Nanobody design against UPF0235 protein NSCAC_1694

The target was UPF0235 protein NSCAC_1694 from Candidatus Nitrosacidococcus.

Target sequence: MIVSSWFDRVQDGIIVRIRLQPNARRNEILGIHANQLKIKITAPPIEGKANLYLINFLSKLFEVNKSRIDIVAGAMSRDKQIRIAGITTLPLELRSKLGC

Starting nanobody (numbered sequentially, not by an antibody scheme): QVQLVQSGGGLVQAGGSLRLSCAASVRISSFTFMGWYRQAPGKQRELVADISSDGSPAYADSGKGRFTISRDNAKNTVYLQMNRLKPEDTAVYYCHAWYFGRPAFTAWGQGTQVTVSS

Predicted structure:
């Protein structure tokens, strides 16, 4: 069986591994590849904007406040590690999208 | 190492019923979510239903009102009862589990074909 590890539980939340594609027509989860959650984001290809747009998208996707979302690695890279504090479960909308 | 072994499925006429089973090699109460996805030819894999560790079920719109997910912790098995089946329910159904522990992981079953004839 294939076991995917795009996230890890940490003491106070999770770490999510993300591969980001900016400058998309709409926000979209592309799926899980190489232990990363691939995400398209509508952010223009202007440095700084992609991180803001990503945090907004993740806030909606995980149903948590933006203040609980931190980029802990890869702030200037398309390969990012994101910490989401205080999360104990995944919302249905997120679970439904990961079958794509 | 987690294994999910599926059973059930097969060919049924429209309006019929099937029950899918998924047995885990570990205690299923340890999974944060366990349930089924399905994939029809030429379509993306989609969630059908899952059940949380506290026993709360959730259903995607496609099967809501027709499908029931349940679990038997003593048998380490989750069941999907599918009633009033339609030809559009034809797909390969995959058991899936999420574990939000340390380490966190997901697991997939081998898949079972469900074919609903008109």
């Amino acid at each position: 069986m294939i076991v995917s590890s795009w996230f890890d539980r940490v003491q106070d939340g999770i770490i999510v591994r993300i591969r980001l594609q900016p400058n998309a027509r709409r926000n979209e989860i592309l799926g899980i590849h190489a232990n990363q959650l691939k995400i398209k984001i509508t952010a223009p290809p202007i440095e700084g904007k992609a991180n803001l747009y990503l945090i907004n998208f993740l806030s909606k996707l995980f149903e948590v406040n933006k203040s609980r979302i931190d980029i802990v690695a890869g702030a200037m890279s398309r390969d990012k590690q994101i910490r989401i504090a205080g999360i104990t479960t995944l919302p249905l909308e997120l679970r439904s999208k990961l079958g794509c | 190492q987690v294994q999910l072994v599926q059973s059930g499925g097969g060919l049924v006429q429209a309006g019929g019923s099937l029950r899918l089973s998924c047995a885990a090699s570990v205690r299923i109460s340890s999974f944060t979510f366990m349930g089924w996805y399905r994939q029809a030819p030429g379509k993306q894999r989609e969630l059908v239903a899952d059940i949380s560790s506290d026993g709360s079920p959730a259903y995607a719109d496609s099967g809501k009102g027709r499908f029931t997910i349940s679990r038997d912790n003593a048998k380490n098995t989750v069941y999907l009862q599918m009633n009033r089946l339609k030809p559009e329910d034809t797909a390969v159904y995959y058991c899936h589990a999420w574990y939000f522990g340390r380490p966190a992981f997901t697991a997939w079953g081998q898949g079972t074909q469900v074919t609903v004839s008109s």

All structures and effects on binding described here came from computation rather than experiment.

Round 1. A104K scored far below the starting design. In the binder's CDR3 loop, A104 had rested against target F7 and D8, and with lysine there the complex could not be modelled reliably. The nearby aspartate might seem a good partner for a positive charge, but the site probably lacked room for so long a side chain.

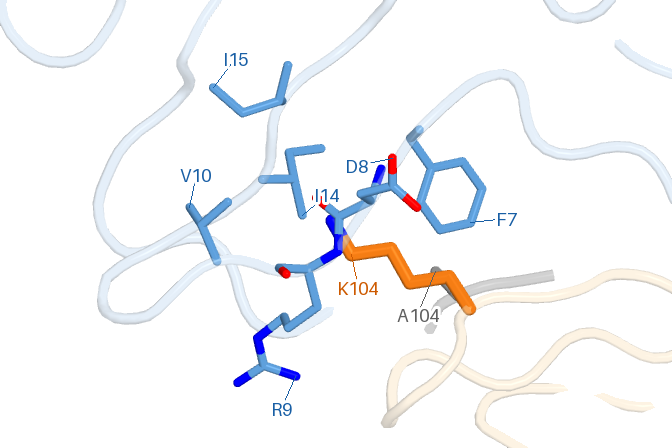
A104K overlaid on the earlier pose near target F7, D8 and R9, with the old side chain gray, the new one orange and target residues blue. In every panel, a dashed line is a polar contact in that particular model; the description keeps to bonds found in a majority of the models.

Round 2. W98F raised predicted affinity and became the running best. The CDR3 tryptophan had touched target W6, F7, L90 and L98, whereas phenylalanine met L90 and C100, and binder F100 gained a contact with target I87. The smaller ring may have let the loop settle more comfortably, even though it reached less of the hydrophobic patch.

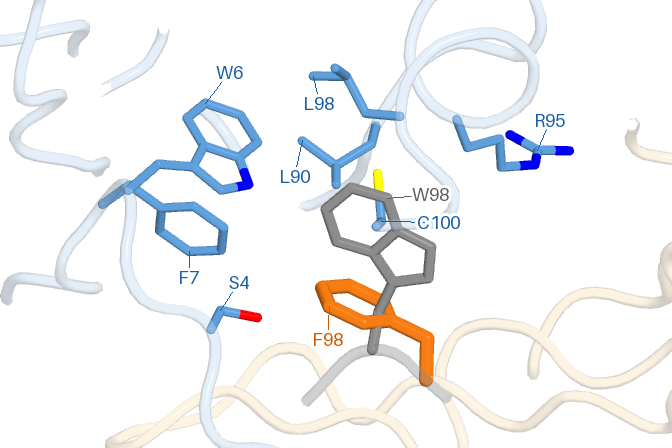
W98F among target W6, F7, L90, L98 and C100.

Round 3. F98Y+T106V was computed to be strongly unfavorable against the running best. Tyrosine lay against target F7 and L98 instead of L90 and C100, and the backbone hydrogen bond from CDR3 position 106 moved from target I2 to S4. Binder F100 lost its hold on target R9 and I87. This rearrangement may explain the loss, but the two edits' effects could not be separated.

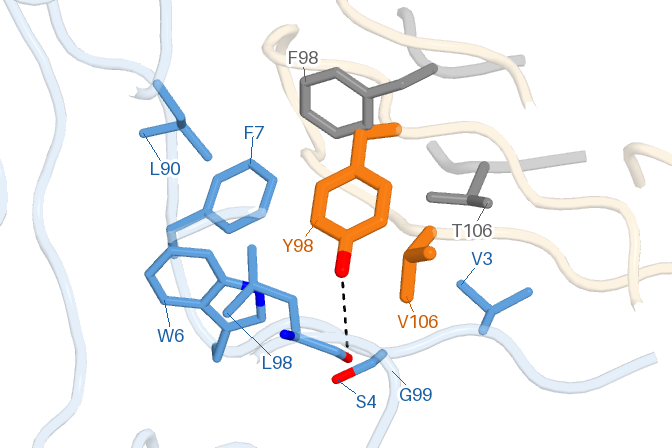
F98Y+T106V with target S4, F7, L90 and L98.

Round 4. F98W+T106S gave a much poorer predicted binder. Tryptophan recovered its original hydrophobic contacts, while serine only grazed the target and lacked threonine's backbone hydrogen bond to target I2. Because the drop exceeded the gain in round 2, T106S probably added a cost of its own.

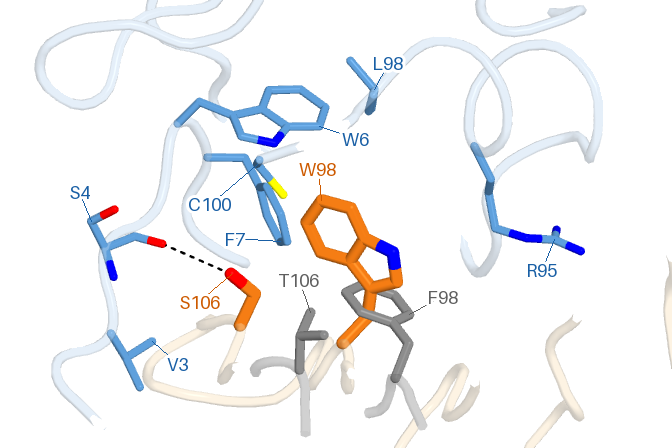
F98W+T106S with target V3, S4, W6, F7 and L98.

Round 5. With F100L+T106L, predicted affinity fell sharply. Binder F100, in CDR3, had nestled among target F7, R9, I14, I87, T88 and T89. Leucine no longer reached I87 or T89, and the backbone hydrogen bond to R9 disappeared. Backbone bonds from binder positions 106 and 104 to target I2 and S4 also went, so either edit could have been responsible.

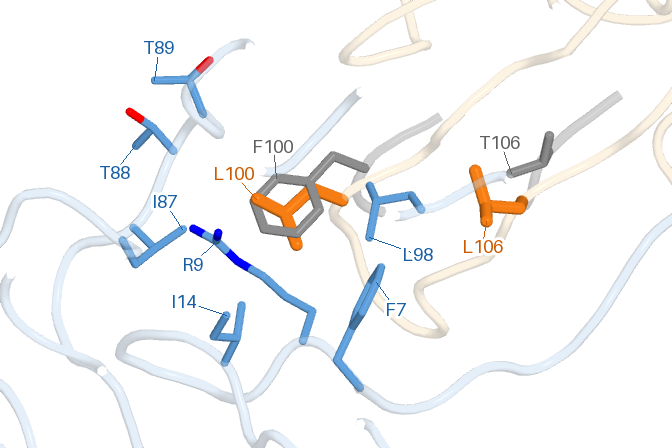
F100L+T106L with target F7, R9, I14, I87 and T89.

Round 6. F105E scored below the running best. The CDR3 phenylalanine had leaned on target M1, whereas glutamate only brushed M1 and V3, and neighboring binder A104 lost its backbone bond to target S4. A charged side chain was probably a poor match for these nonpolar residues, and new contacts elsewhere did not compensate.

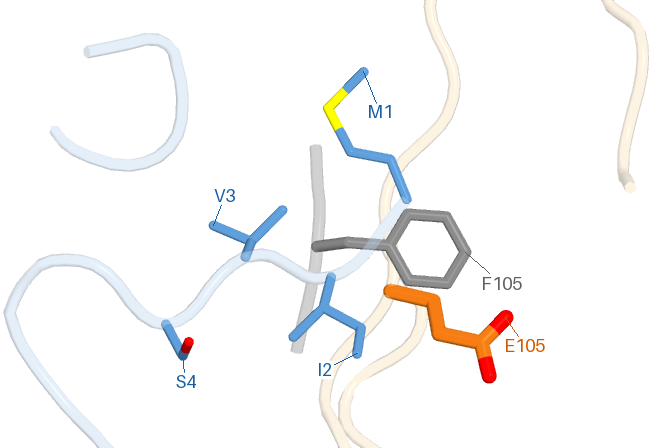
F105E beside target M1, I2, V3 and S4.

Round 7. F100T was a far poorer predicted binder than the running best. No dependable binding arrangement emerged. A short, polar threonine presumably could not fill the space that the ring had occupied between target F7, I14 and the I87–T89 loop.

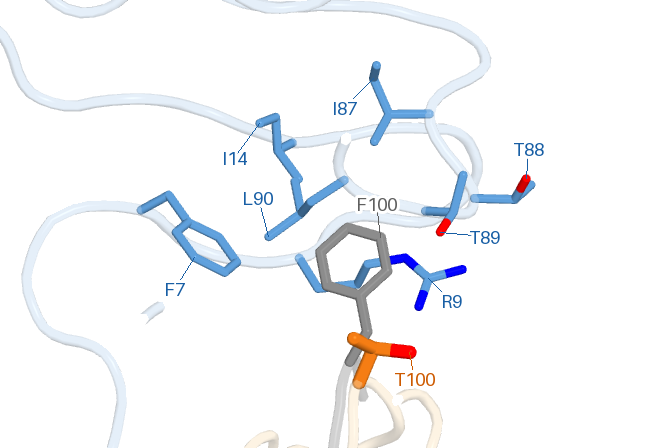
F100T overlaid on the earlier pose, with target F7, R9, I14, I87, T88 and T89.

Round 8. F33Y+R102N was computed to be unfavorable. In CDR1, F33 had touched target L90 and R95; tyrosine stayed against R95 and hydrogen-bonded to the L90 backbone. In CDR3, asparagine kept arginine's contact with target R9 but not V10. The backbone bond between binder A104 and target S4 was also lost, and the decline could not be assigned to either edit.

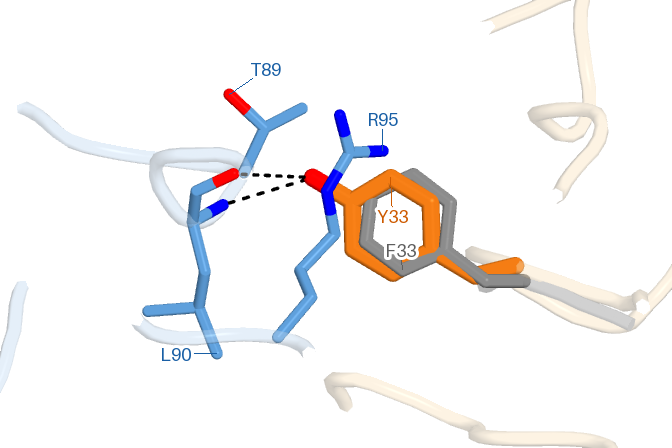
F33Y beside target T89, L90 and R95.

Round 9. F33Q scored above the running best and was carried forward with W98F. Glutamine kept the contact with target R95 and exchanged the one with L90 for a hydrogen bond to T89. Binder T32 also came against T89, although binder D50 lost some contact with R95. A polar side chain seemed to suit this spot between a threonine and an arginine.

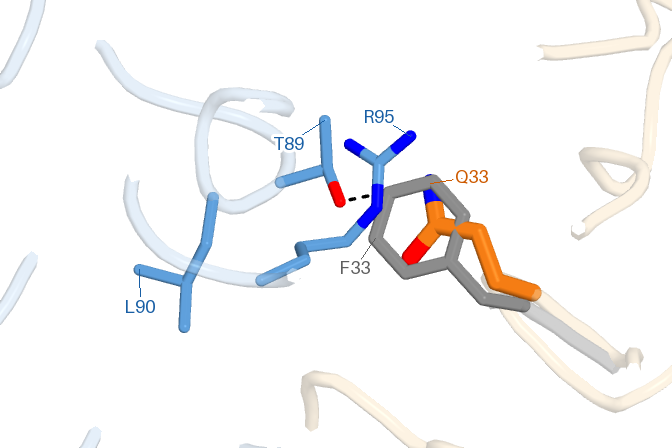
F33Q beside target T89, L90 and R95.

Round 10. F105Y scored far below the new running best. The phenylalanine had lain against target M1 and V3, and the tyrosine variant could not be placed with any certainty. The added hydroxyl may have been unwelcome on that nonpolar surface, though the contacts did not explain so large an effect.

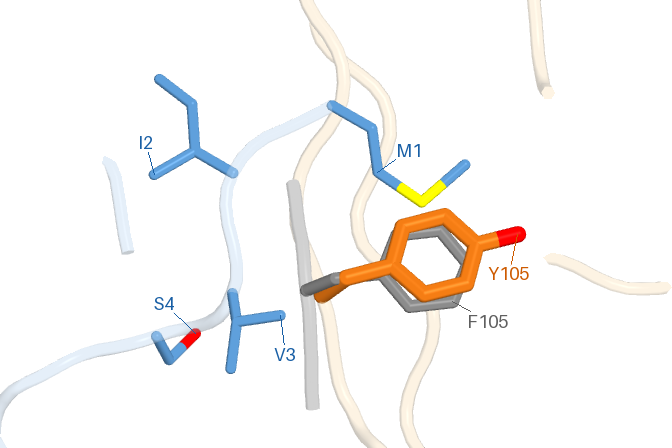
F105Y overlaid on the earlier pose, near target M1 and V3.

Round 11. Predicted affinity fell steeply with T106G. Threonine had paired its backbone with target I2 and touched target C100, while the glycine variant yielded no trustworthy complex. Glycine can make the same backbone bond, so the likelier causes were the missing side chain and added flexibility in a segment that had lain along the target.

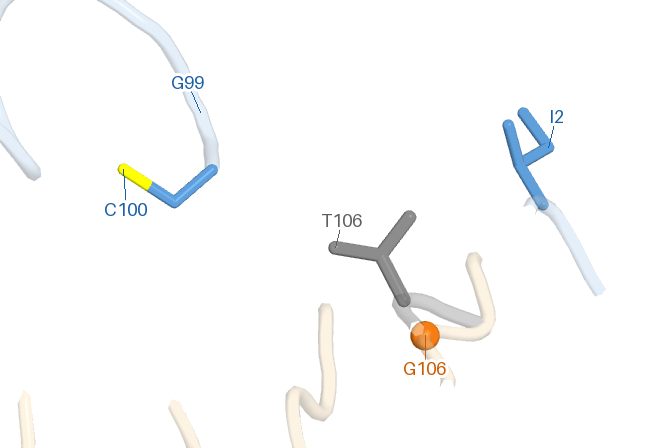
T106G overlaid on the earlier pose, near target I2, G99 and C100.

Round 12. A104G was computed to be highly unfavorable. Alanine had touched target F7 and made a backbone bond with S4; glycine bonded to target S5 and F7 instead. The binder moved, parting its T32, H96 and F98 from target T89, G99 and C100, respectively. Together with round 1, this suggested that a methyl group was about the size needed to seat the loop.

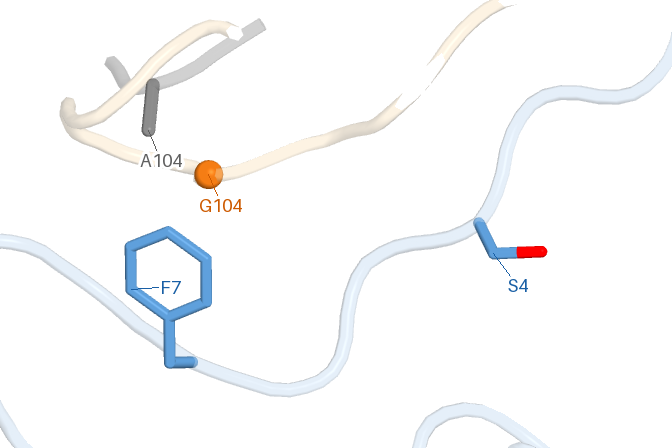
A104G with target S4 and F7.

Round 13. F98I made a much poorer predicted binder. Isoleucine kept the contact with target L90, gave up C100 and reached F7 and R95 as the binder changed position. Binder Q33 switched its hydrogen bond from target T89 to the L90 backbone, and binder H96 switched from target G99 to R95. These exchanges offered no clear reason for the size of the drop.

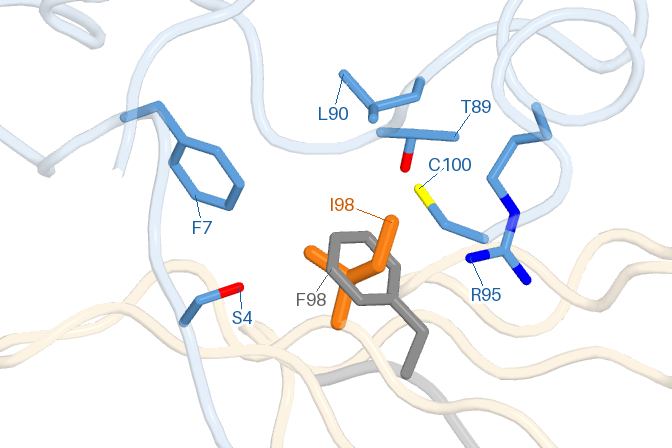
F98I among target F7, L90, R95 and C100.

Round 14. F105R lowered predicted affinity greatly. Where phenylalanine had covered target M1 and V3, arginine left the binder without a reliable placement. Acidic, basic and hydroxyl-bearing replacements had now all fared worse, which pointed to a preference for a nonpolar side chain here.

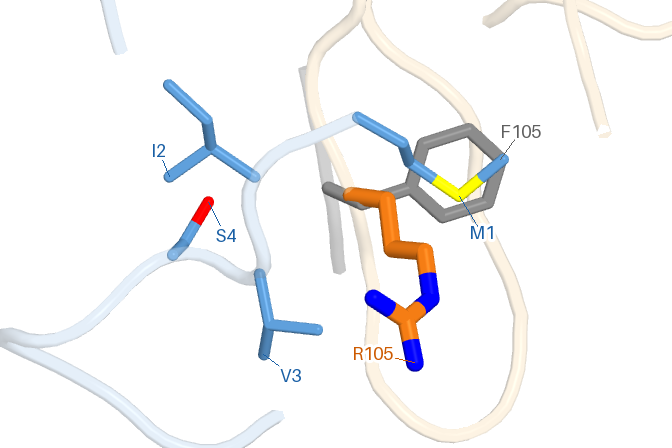
F105R overlaid on the earlier pose, near target M1 and V3.

Round 15. Q33H+F98V was a better predicted binder and became the running best. Histidine lay against target T89, L90 and R95 and hydrogen-bonded to the L90 backbone, while valine touched only L90. The binder repositioned, bringing its L4, R45 and D50 against target M1, G99 and R95, respectively, while binder H96 lost its bond to G99. Histidine's polar ring may have complemented the smaller valine, but neither edit was tested alone.

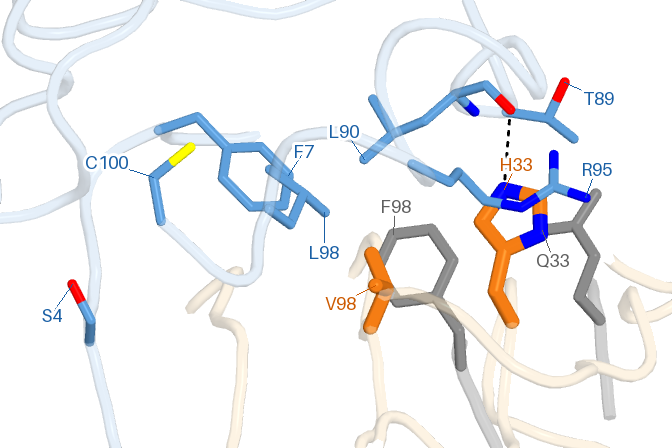
Q33H+F98V with target T89, L90, R95 and C100.

Round 16. A104F scored far below that design. Alanine had fitted against target F7 and D8, with a backbone hydrogen bond to S5. Phenylalanine instead met target S4, F7 and L98 in a displaced complex, and binder H33 left target L90 for hydrogen bonds to T89 and R95. The ring appeared too bulky for the place alanine had held.

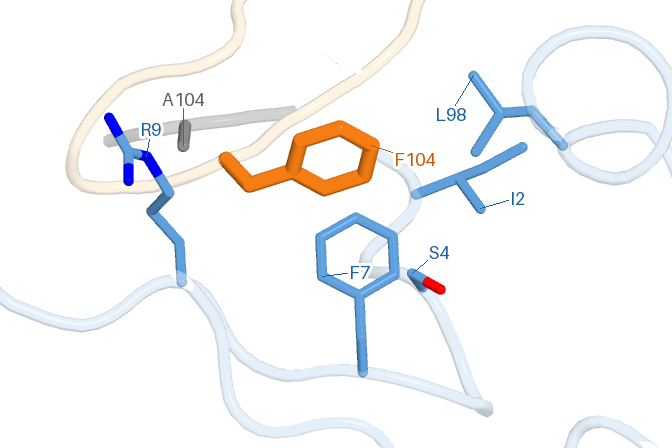
A104F with the old binder overlaid on the new pose, near target S4, F7 and L98.

Round 17. A107W was computed to be very unfavorable. This CDR3 alanine had only skimmed target I2 and V3, and with tryptophan no convincing complex was found. Light contact did not necessarily mean spare room, and the large ring may have crowded the target's N-terminal strand.

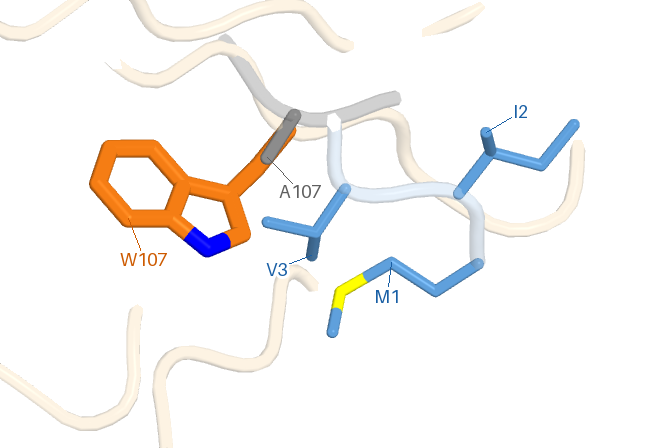
A107W overlaid on the earlier pose, near target M1, I2 and V3.

Round 18. With A104L, predicted affinity fell far below that of the running best. Alanine's fit against target F7 and D8 gave way to an uncertain binding arrangement. Since leucine is nonpolar, size was the likely problem, as it had seemed with lysine and phenylalanine.

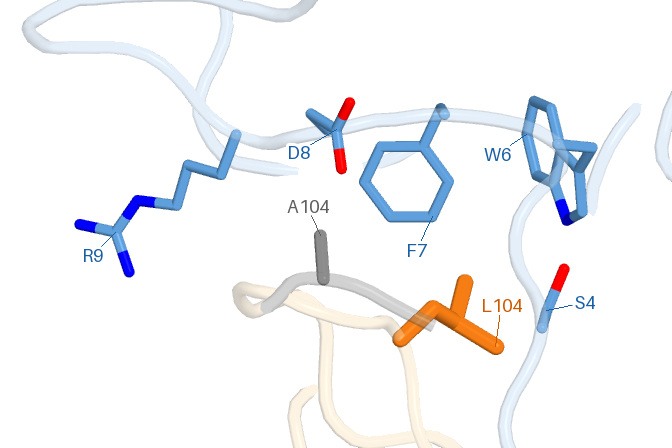
A104L near target S4, F7 and D8.

The best design overall came from round 15. It differed from the starting nanobody by F33H+F98V only if counted from round 2; counted from the start, its edits were F33H+W98V, and its predicted affinity was far higher.

Final sequence: QVQLVQSGGGLVQAGGSLRLSCAASVRISSFTHMGWYRQAPGKQRELVADISSDGSPAYADSGKGRFTISRDNAKNTVYLQMNRLKPEDTAVYYCHAVYFGRPAFTAWGQGTQVTVSS

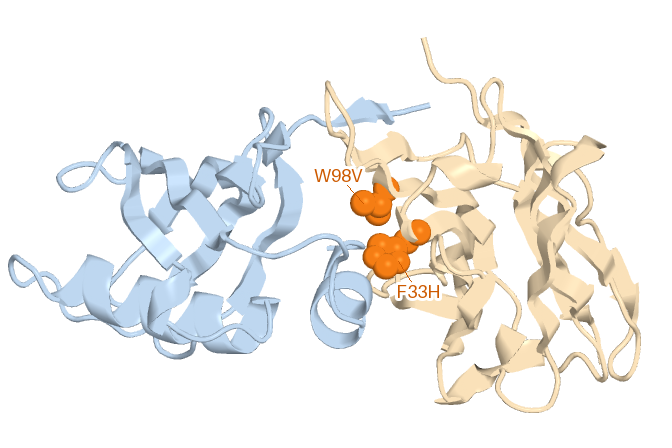
The final complex, with the target pale blue, the binder pale orange and the changed side chains H33 and V98 as orange spheres.

The predictions favored a binder whose CDR3 ran along the target's N-terminal segment and reached the surface around target F7, I14 and L90. In the final model, binder T106 and W108 paired backbone to backbone with target S4 and I2, while binder A104 bonded to target S5, and binder F100 and R102 to target R9. Alongside these, target R95 formed a salt bridge with binder D50 and a backbone hydrogen bond with binder Y37, two positions that were never varied.

Within CDR3, the preferred side chains were phenylalanine at 100 to span the space between target F7 and T89, alanine at 104 against target F7 and D8, a nonpolar phenylalanine at 105 beside target V3, and threonine at 106. The predicted gains came at binder positions 33 and 98, both near target L90. Position 33 did well with glutamine or histidine, although a hydrogen bond to the L90 backbone also appeared in poorer designs. At 98, phenylalanine beat tryptophan and valine did well alongside H33, but isoleucine with Q33 did badly, so smaller was not always better.

The predictions argued against bulk at binder positions 104 and 107, glycine at 104 or 106, charged or polar groups at 105, and giving up the ring at 100.